Client: How does an antibody grip a site where acidic side chains lie among exposed hydrophobic ones? My target is a bacterial DUF7455 domain-containing protein, and my binder is an Fv.

Target: MVSVTAVETQELKATDRCDACGAQAYVRVTMESGELLFCGHHARANESALREVAVDWDDQTDRIK

Starting design: VH: EVQLVQSGAEVKKPGESLKISCKGSGYKSRFGYLAWVRQMPGKGLEWMGMIIPEINIIRYSPSFQGQVTISADKSITTAYLQWSSLKASDTAMYYCARLDLSSPIGFPYWGQGTLVTVSS VL: DIVMTQTPLSSPVTLGQPASISCRSSQSVVDSSGNIKLSWLQQRPGQPPRLLIYKVSNRLSGVPDRFSGSGAGTDFTLKISRVEAEDVGVYYCMQDLNGPLTFGGGTKVEIK

Modelled complex:
């Protein structure tokens, strides 16, 4: 596992878009190669696959109205 | 070992359709970017777009948006690049390249290339 | 789009002598974790591109140690300490920070 010495939850904003569909993103998935952003739906739909490669899973979906 | 094997060279006429393929094998993770890169004769490399098949993410370069279709068939680990109507300016070498999302290494795997020639 | 500018366009070199290739990005290529997403590719005549170096300075397995990468900010350099005949080809810098990949215009290394 890659150690992150200063992990801060950076708030996802309305300009942060789901990489699968373009809707507002609420989940940030960090991997060795970079990051992907997801809406709640696509994060759940792909969670098992994404967890195989994720080094961090930042779920901010409790901010959905 | 990871390998990307592309479909063979194509000679086409303007207006014809074409679908070329990139078949992968030996992947350590099923989760990766598959990119398509164009190299026109005597020119440099141009990114056309990419796909992550396992989660249906497809992104296009603005220059290629609407000009090609990128797709994949996960069941045979194959990605495709497709034109509905070829132009002479589509004459180029086309490469596929793969980045494994679980790896910090950027695009270590490249296909051998598919030469597409479009002429009257 | 991040524009990658390479110099020189052509680098004729005497066998055994060093070569140095510069690449400048139009903006930062650092991701949110601090990784510098800058790579170097080699394309030998008639062959597909080959990754040499990733994250500025990390050589891929099987790449000879005469290849080294360095850089900070937006300025990056590939050096070949002693050019060999097999090093003839075109070298590209590449950035893969989120969004489109972009490539430098290429530097042709050839033996004079």
């Amino acid at each position: 596992m890659v150690s992150v010495t200063a992990v801060e939850t950076q708030e996802l904003k309305a300009t942060d878009r789901c990489d699968a569909c373009g809707a507002q993103a609420y989940v940030r998935v960090t991997m060795e190669s970079g990051e992907l952003l997801f809406c709640g739906h696509h994060a759940r739909a792909n969670e098992s696959a994404l967890r195989e490669v994720a080094v961090d899973w930042d779920d901010q979906t409790d901010r959905i109205k | 070992e990871v390998q990307l094997v592309q479909s063979g060279a194509e000679v086409k006429k303007p207006g014809e359709s074409l679908k070329i393929s990139c078949k992968g094998s030996g992947y350590k993770s099923r989760f990766g970017y598959l990119a398509w890169v164009r190299q026109m004769p005597g020119k440099g490399l141009e990114w056309m777009g990419m796909i992550i098949p396992e989660i249906n993410i497809i992104r296009y370069s603005p220059s290629f948006q609407g000009q090609v279709t990128i797709s994949a068939d996960k069941s045979i680990t194959t990605a495709y690049l497709q034109w509905s109507s070829l132009k002479a300016s589509d004459t180029a070498m086309y490469y596929c390249a793969r980045l494994d999302l679980s790896s910090p290494i950027g695009f270590p795997y490249w296909g051998q290339g598919t030469l597409v020639t479009v002429s009257s | 789009d991040i524009v990658m500018t390479q110099t020189p366009l052509s680098s004729p070199v005497t066998l055994g002598q060093p070569a140095s290739i510069s690449c400048r990005s139009s903006q930062s290529v650092v991701d949110s974790s601090g990784n510098i997403k800058l790579s170097w590719l080699q394309q030998r005549p008639g062959q597909p591109p080959r990754l040499l170096i990733y994250k500025v300075s990390n050589r891929l397995s099987g790449v000879p140690d005469r290849f080294s990468g360095s850089g900070a900010g937006t300025d990056f350099t590939l050096k070949i300490s002693r050019v060999e005949a097999e090093d003839v080809g075109v070298y590209y810098c590449m950035q893969d920070l989120n969004g489109p990949l972009t490539f430098g215009g290429g530097t042709k290394v050839e033996i004079k």

Consultant: It has to cover the nonpolar surface while leaving charged groups with water or a partner. All binding effects here are estimated from computed structures, with no experimental test. H: and L: mark the binder's heavy and light chains, target residues have no prefix, and numbering is sequential along each chain.

Client: H:Ser102 in CDR-H3 rests against Val53. Does H:S102L weaken or strengthen the association?

Consultant: It is predicted to weaken it. No reliable binding arrangement emerges, so it is only a guess that leucine is too bulky here.

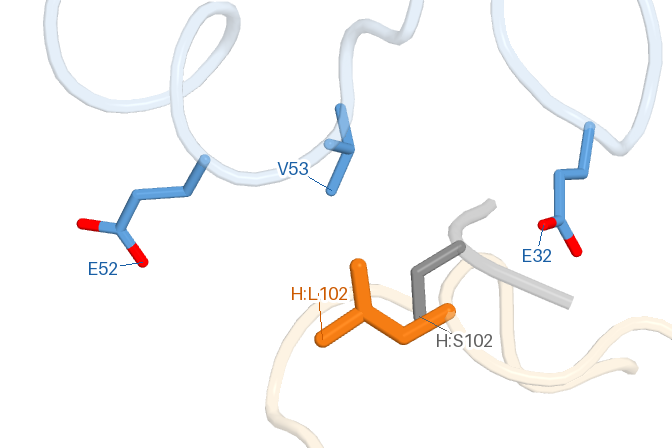
H:S102L near Glu32, Glu52 and Val53, with the old side chain gray, the new one orange and target residues blue. In every panel, a dashed line is a polar contact in that particular model; a bond that most other predictions lack is treated as absent in the text.

Client: H:Ile55 in CDR-H2 contacts Asn46. Is H:I55Y an improvement on the parent, meaning the best design so far?

Consultant: No, a large predicted step backward. The binder's placement becomes uncertain; tyrosine's long, rigid side chain may fit poorly against the target helix.

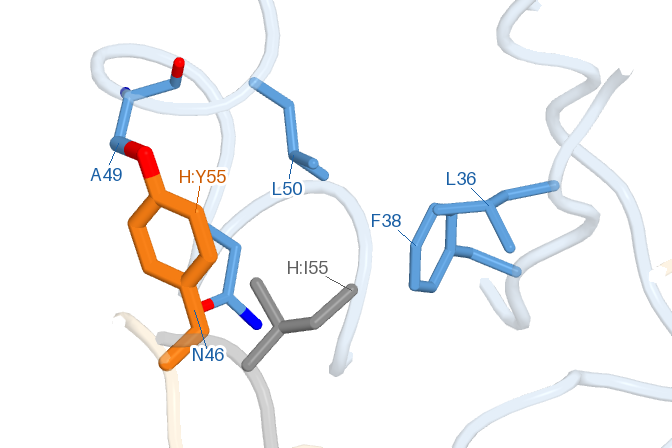
H:I55Y beside Asn46, Ala49 and Leu50.

Client: H:Phe31 covers Ala49 and Val53, H:Ser103 grazes Glu32 and Ser33, and L:Asn98 brushes Glu35. Could H:F31R/H:S103N/L:N98Y weaken the interaction?

Consultant: Yes, it is expected to weaken it greatly, with no dependable pose. Putting a charge on a hydrophobic patch is a plausible cost, but this candidate cannot separate the substitutions.

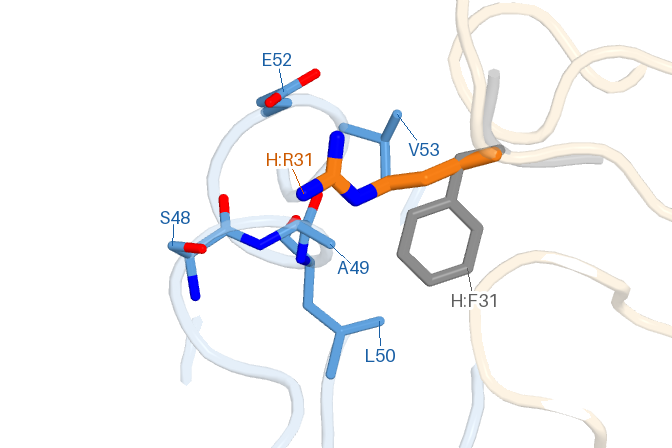
H:F31R overlaid on the parent's pose near Ala49, Glu52 and Val53.

Client: H:Ile57 lies against Asp19, Ala20 and Phe38. What's the binding verdict on H:I57W?

Consultant: Unfavorable: weaker predicted binding. The new contacts are unresolved, though the indole may be too large for this junction of loop and strand.

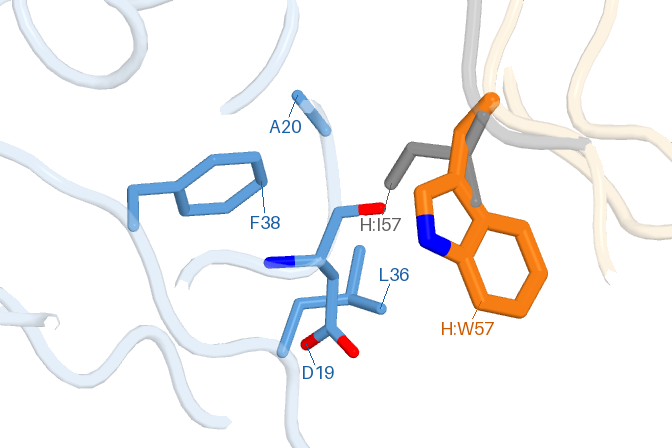
H:I57W overlaid on the parent's pose near Asp19, Ala20 and Phe38.

Client: H:Phe31 meets Ala49 and Val53, H:Leu99 skims Ser33, and H:Leu101 contacts Met31 and hydrogen-bonds to Ser33 through its backbone. Does H:F31V/H:L99I/H:L101I weaken or strengthen the association?

Consultant: It sharply weakens it in the prediction, leaving no trustworthy arrangement. All the new residues branch at the beta carbon, which could disturb packing or loop shape even though they remain hydrophobic.

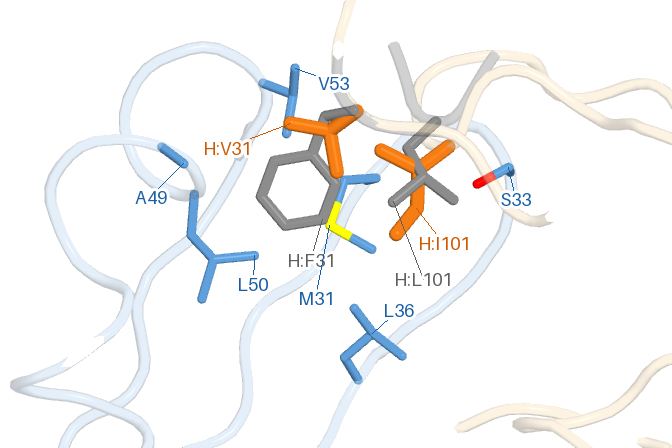
H:L101I and H:F31V with Met31, Ser33, Ala49 and Val53.

Client: H:Tyr33 in CDR-H1 only just reaches Leu36. Is H:Y33F predicted to improve on the parent?

Consultant: No, a step backward, and the pose is uncertain. Only the hydroxyl is removed, which suggests a polar role that the parent's contacts do not reveal.

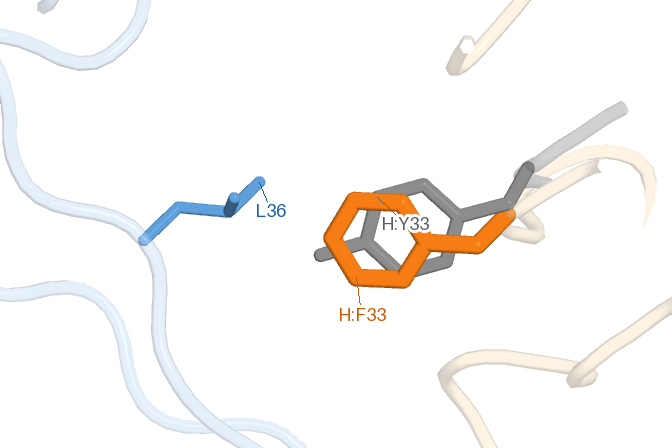
H:Y33F beside Leu36.

Client: H:Ser103 lightly touches Glu32 and Ser33. Could H:S103Q weaken the interaction?

Consultant: Unlikely; predicted binding stays similar. H:Gln103 forms a main-chain hydrogen bond with the Ser33 backbone, and H:Leu101 does likewise with Glu32. These bring no evident advantage, so the starting design remains the parent.

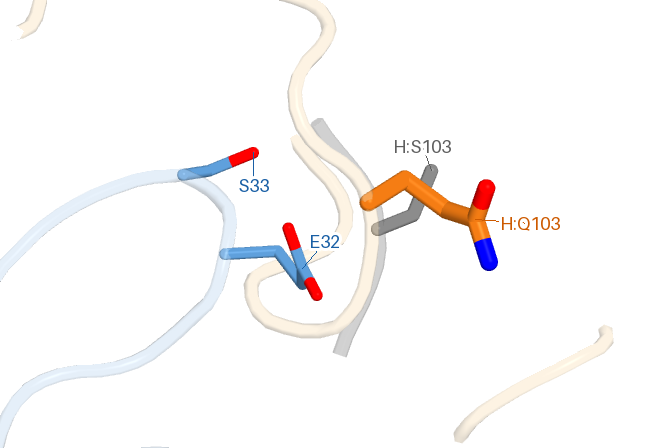
H:S103Q beside Glu32 and Ser33.

Client: L:Ser32 in CDR-L1 makes marginal contact with Glu35. What's the binding verdict on L:S32R?

Consultant: Favorable: stronger predicted binding. L:Arg32 lies against Arg28 and Glu35 and forms a salt bridge with the latter. That pairing presumably outweighs repulsion from Arg28. This candidate becomes the parent.

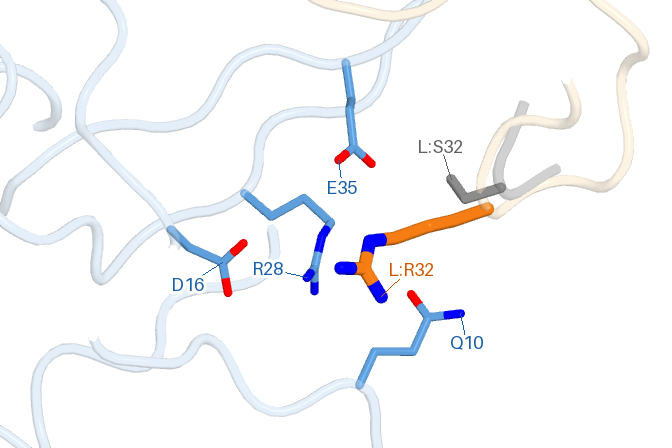
L:S32R with Gln10, Asp16, Arg28 and Glu35.

Client: H:Ile55 now contacts Asn46 and Leu50, H:Pro104 grazes Glu32, and L:Asn98 rests on Glu35 and hydrogen-bonds to its backbone. Does H:I55D/H:P104R/L:N98D weaken or strengthen the association?

Consultant: It is predicted to weaken it severely, and no clear pose remains. Aspartate could be costly beside either hydrophobic Leu50 or acidic Glu35, and losing proline may loosen CDR-H3. Their shares are unknown.

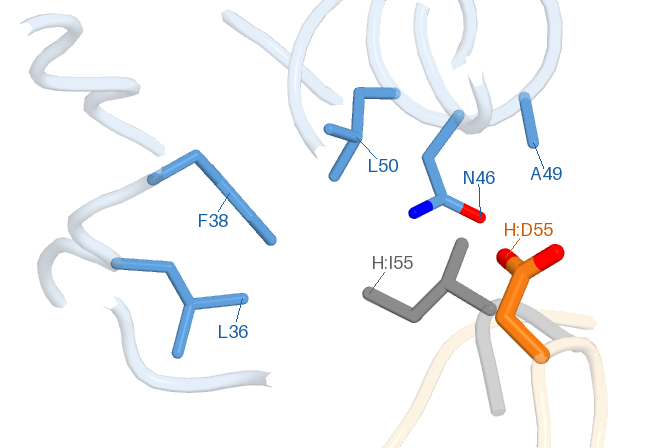
H:I55D overlaid on the parent's pose near Phe38, Asn46 and Leu50.

Client: H:Arg59 forms a salt bridge with Asp19. Would H:R59S improve on the parent?

Consultant: No, the prediction is a major step backward, without a settled pose. Serine has neither arginine's reach nor its charge, so the salt bridge probably anchors this part of the interface.

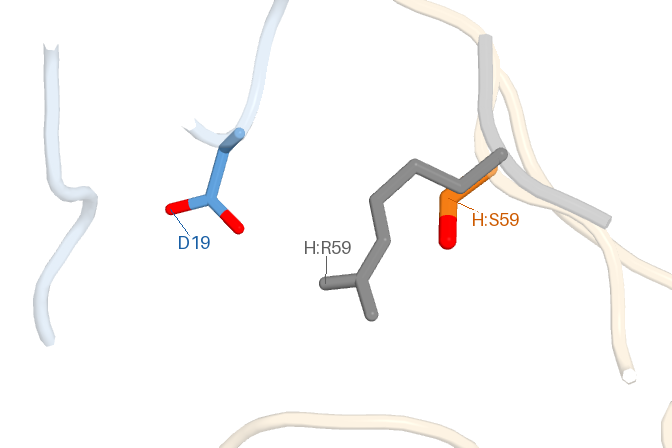
H:R59S overlaid on the parent's pose beside Asp19.

Client: H:Ile55 touches Asn46 and Leu50, while L:Arg32 and L:Asn98 both engage Glu35. Could H:I55H/L:R32E/L:N98Y weaken the interaction?

Consultant: Yes, a steep loss is expected, and the contacts cannot be assigned. The charge reversal would set an acid against Glu35, though either new ring might also fit badly.

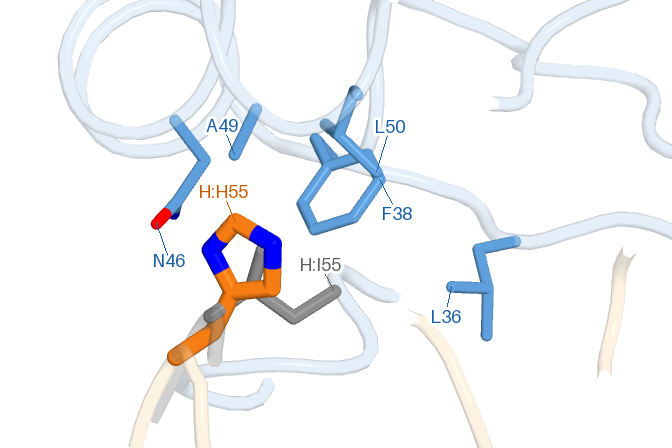
H:I55H overlaid on the parent's pose near Phe38, Asn46 and Leu50.

Client: With H:Ile55 still against Asn46 and Leu50, what's the binding verdict on H:I55L?

Consultant: Favorable: modelled binding is stronger. H:Leu55 touches the same residues, so the contacts alone do not explain it. Moving the branch outward may give a better fit without tyrosine's bulk. The parent now carries this and L:S32R.

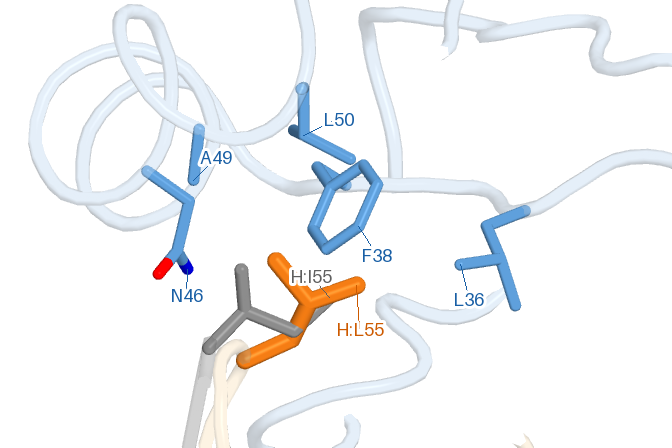
H:I55L among Leu36, Phe38, Asn46 and Leu50.

Client: L:Lys37 hydrogen-bonds to the Ser33 backbone. Does L:K37R weaken or strengthen the association?

Consultant: It weakens the computed association. Yet L:Arg37 bonds to the backbones of Glu32 and Ser33, and H:Ser102 gains contact with Val53. Those additions leave the loss unexplained, and the parent stands.

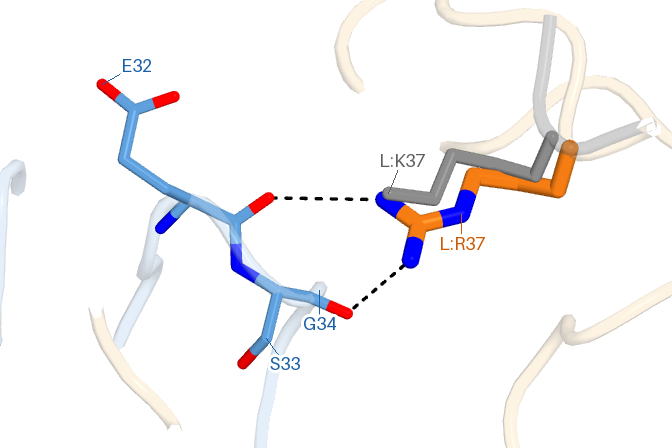
L:K37R beside Glu32, Ser33 and Gly34.

Client: H:Phe31 currently lies across Ala49, Glu52 and Val53. Is H:F31L predicted to be an improvement?

Consultant: No, roughly equal. Leucine keeps Ala49 and Val53, H:Ser102 picks up Val53, and L:Arg32 loses a hydrogen bond that the parent makes to the Glu8 backbone. A sizable hydrophobic side chain seems sufficient, aromatic or not. The parent keeps phenylalanine.

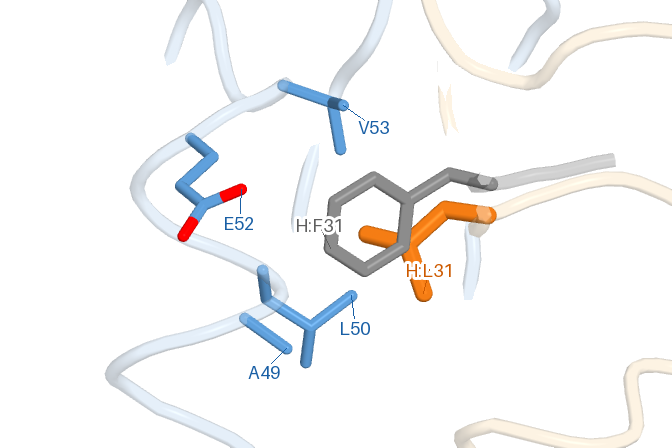
H:F31L against Ala49, Glu52 and Val53.

Client: H:Leu55 meets Asn46 and Leu50, whereas L:Val30 and L:Gly34 have no consistent target contact. Could H:L55T/L:V30L/L:G34F weaken the interaction?

Consultant: Yes, predicted binding is far weaker. H:Thr55 keeps Asn46 but loses Leu50, L:Leu30 still has no steady partner, and L:Phe34 grazes Val7. L:Arg32 also loses its Glu8 bond. Reduced hydrophobic packing, a distorted CDR-L1 or both could be responsible.

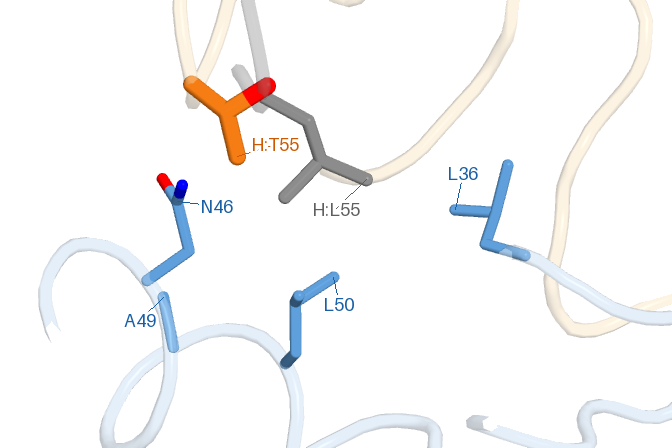
H:L55T near Leu36, Asn46 and Leu50.

Client: H:Leu99 skims Ser33, H:Gly106 has no stable target contact, and L:Lys37 bonds to the Ser33 backbone. What's the binding verdict on H:L99Q/H:G106A/L:K37R?

Consultant: Favorable: stronger binding is predicted, and all three are kept. Contacts at the substituted positions stay much the same, but H:Tyr33 now rests against Ser33 and hydrogen-bonds to it, and H:Leu101 reaches Val53. The loops may settle differently. Since L:K37R alone is unfavorable, one or both heavy-chain substitutions probably matter, though neither is isolated.

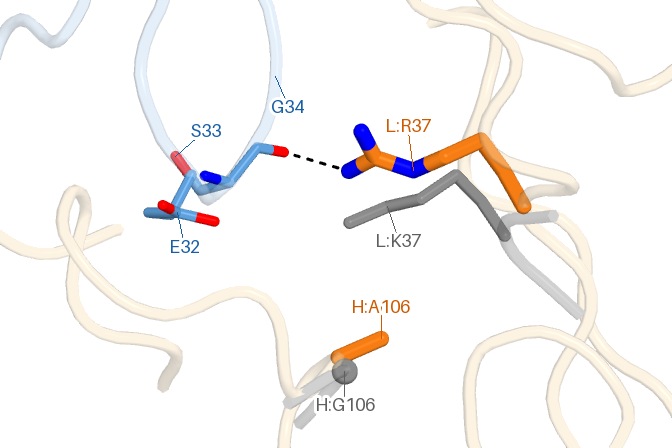
L:K37R and H:G106A with Glu32, Ser33 and Gly34.

Client: Which design is best overall?

Consultant: The one carrying H:I55L/H:L99Q/H:G106A/L:S32R/L:K37R. It is predicted to bind far better than the start, with moderate confidence in its interface.

Final design: VH: EVQLVQSGAEVKKPGESLKISCKGSGYKSRFGYLAWVRQMPGKGLEWMGMIIPELNIIRYSPSFQGQVTISADKSITTAYLQWSSLKASDTAMYYCARQDLSSPIAFPYWGQGTLVTVSS VL: DIVMTQTPLSSPVTLGQPASISCRSSQSVVDRSGNIRLSWLQQRPGQPPRLLIYKVSNRLSGVPDRFSGSGAGTDFTLKISRVEAEDVGVYYCMQDLNGPLTFGGGTKVEIK

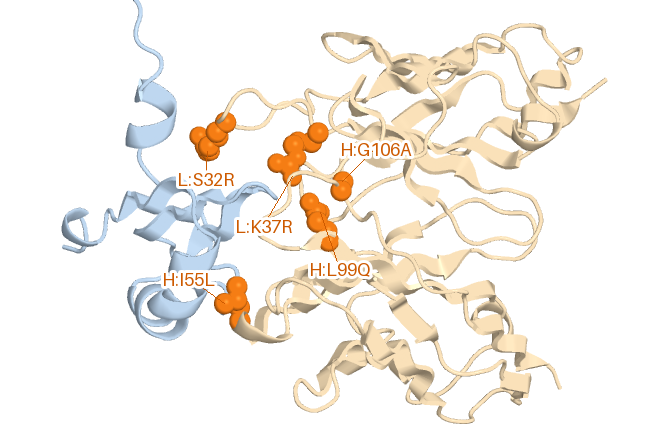
The whole final complex, with the target pale blue, the binder pale orange and side chains that differ from the start as orange spheres.

Client: What does this target want from a binder?

Consultant: The predictions favor fitted hydrophobic side chains flanked by arginines. H:Leu55 covers Asn46 and Leu50, H:Ile57 meets Ala20 and Phe38, and H:Ile52 contacts Leu36. Ala49 and Val53 accept either H:Phe31 or H:Leu31. Around these, H:Arg59 pairs with Asp19, L:Arg32 with Glu35 and H:Arg30 with Glu52, although no candidate varies H:Arg30 or H:Ile52.

At the Ser33 loop, they favor hydrogen bonds from H:Tyr33, L:Arg37 and the backbones of H:Leu101 and H:Ser103. L:Arg37 is supported only alongside H:Gln99 and H:Ala106, so an added hydrogen bond is not enough reason to keep a substitution.

They argue against tyrosine at H:55, tryptophan at H:57 and leucine at H:102, and against removing the H:Tyr33 hydroxyl or the H:Arg59 salt bridge. Less firmly, because the evidence comes from combined substitutions, they also disfavor charges on the hydrophobic patch and acids facing Glu35.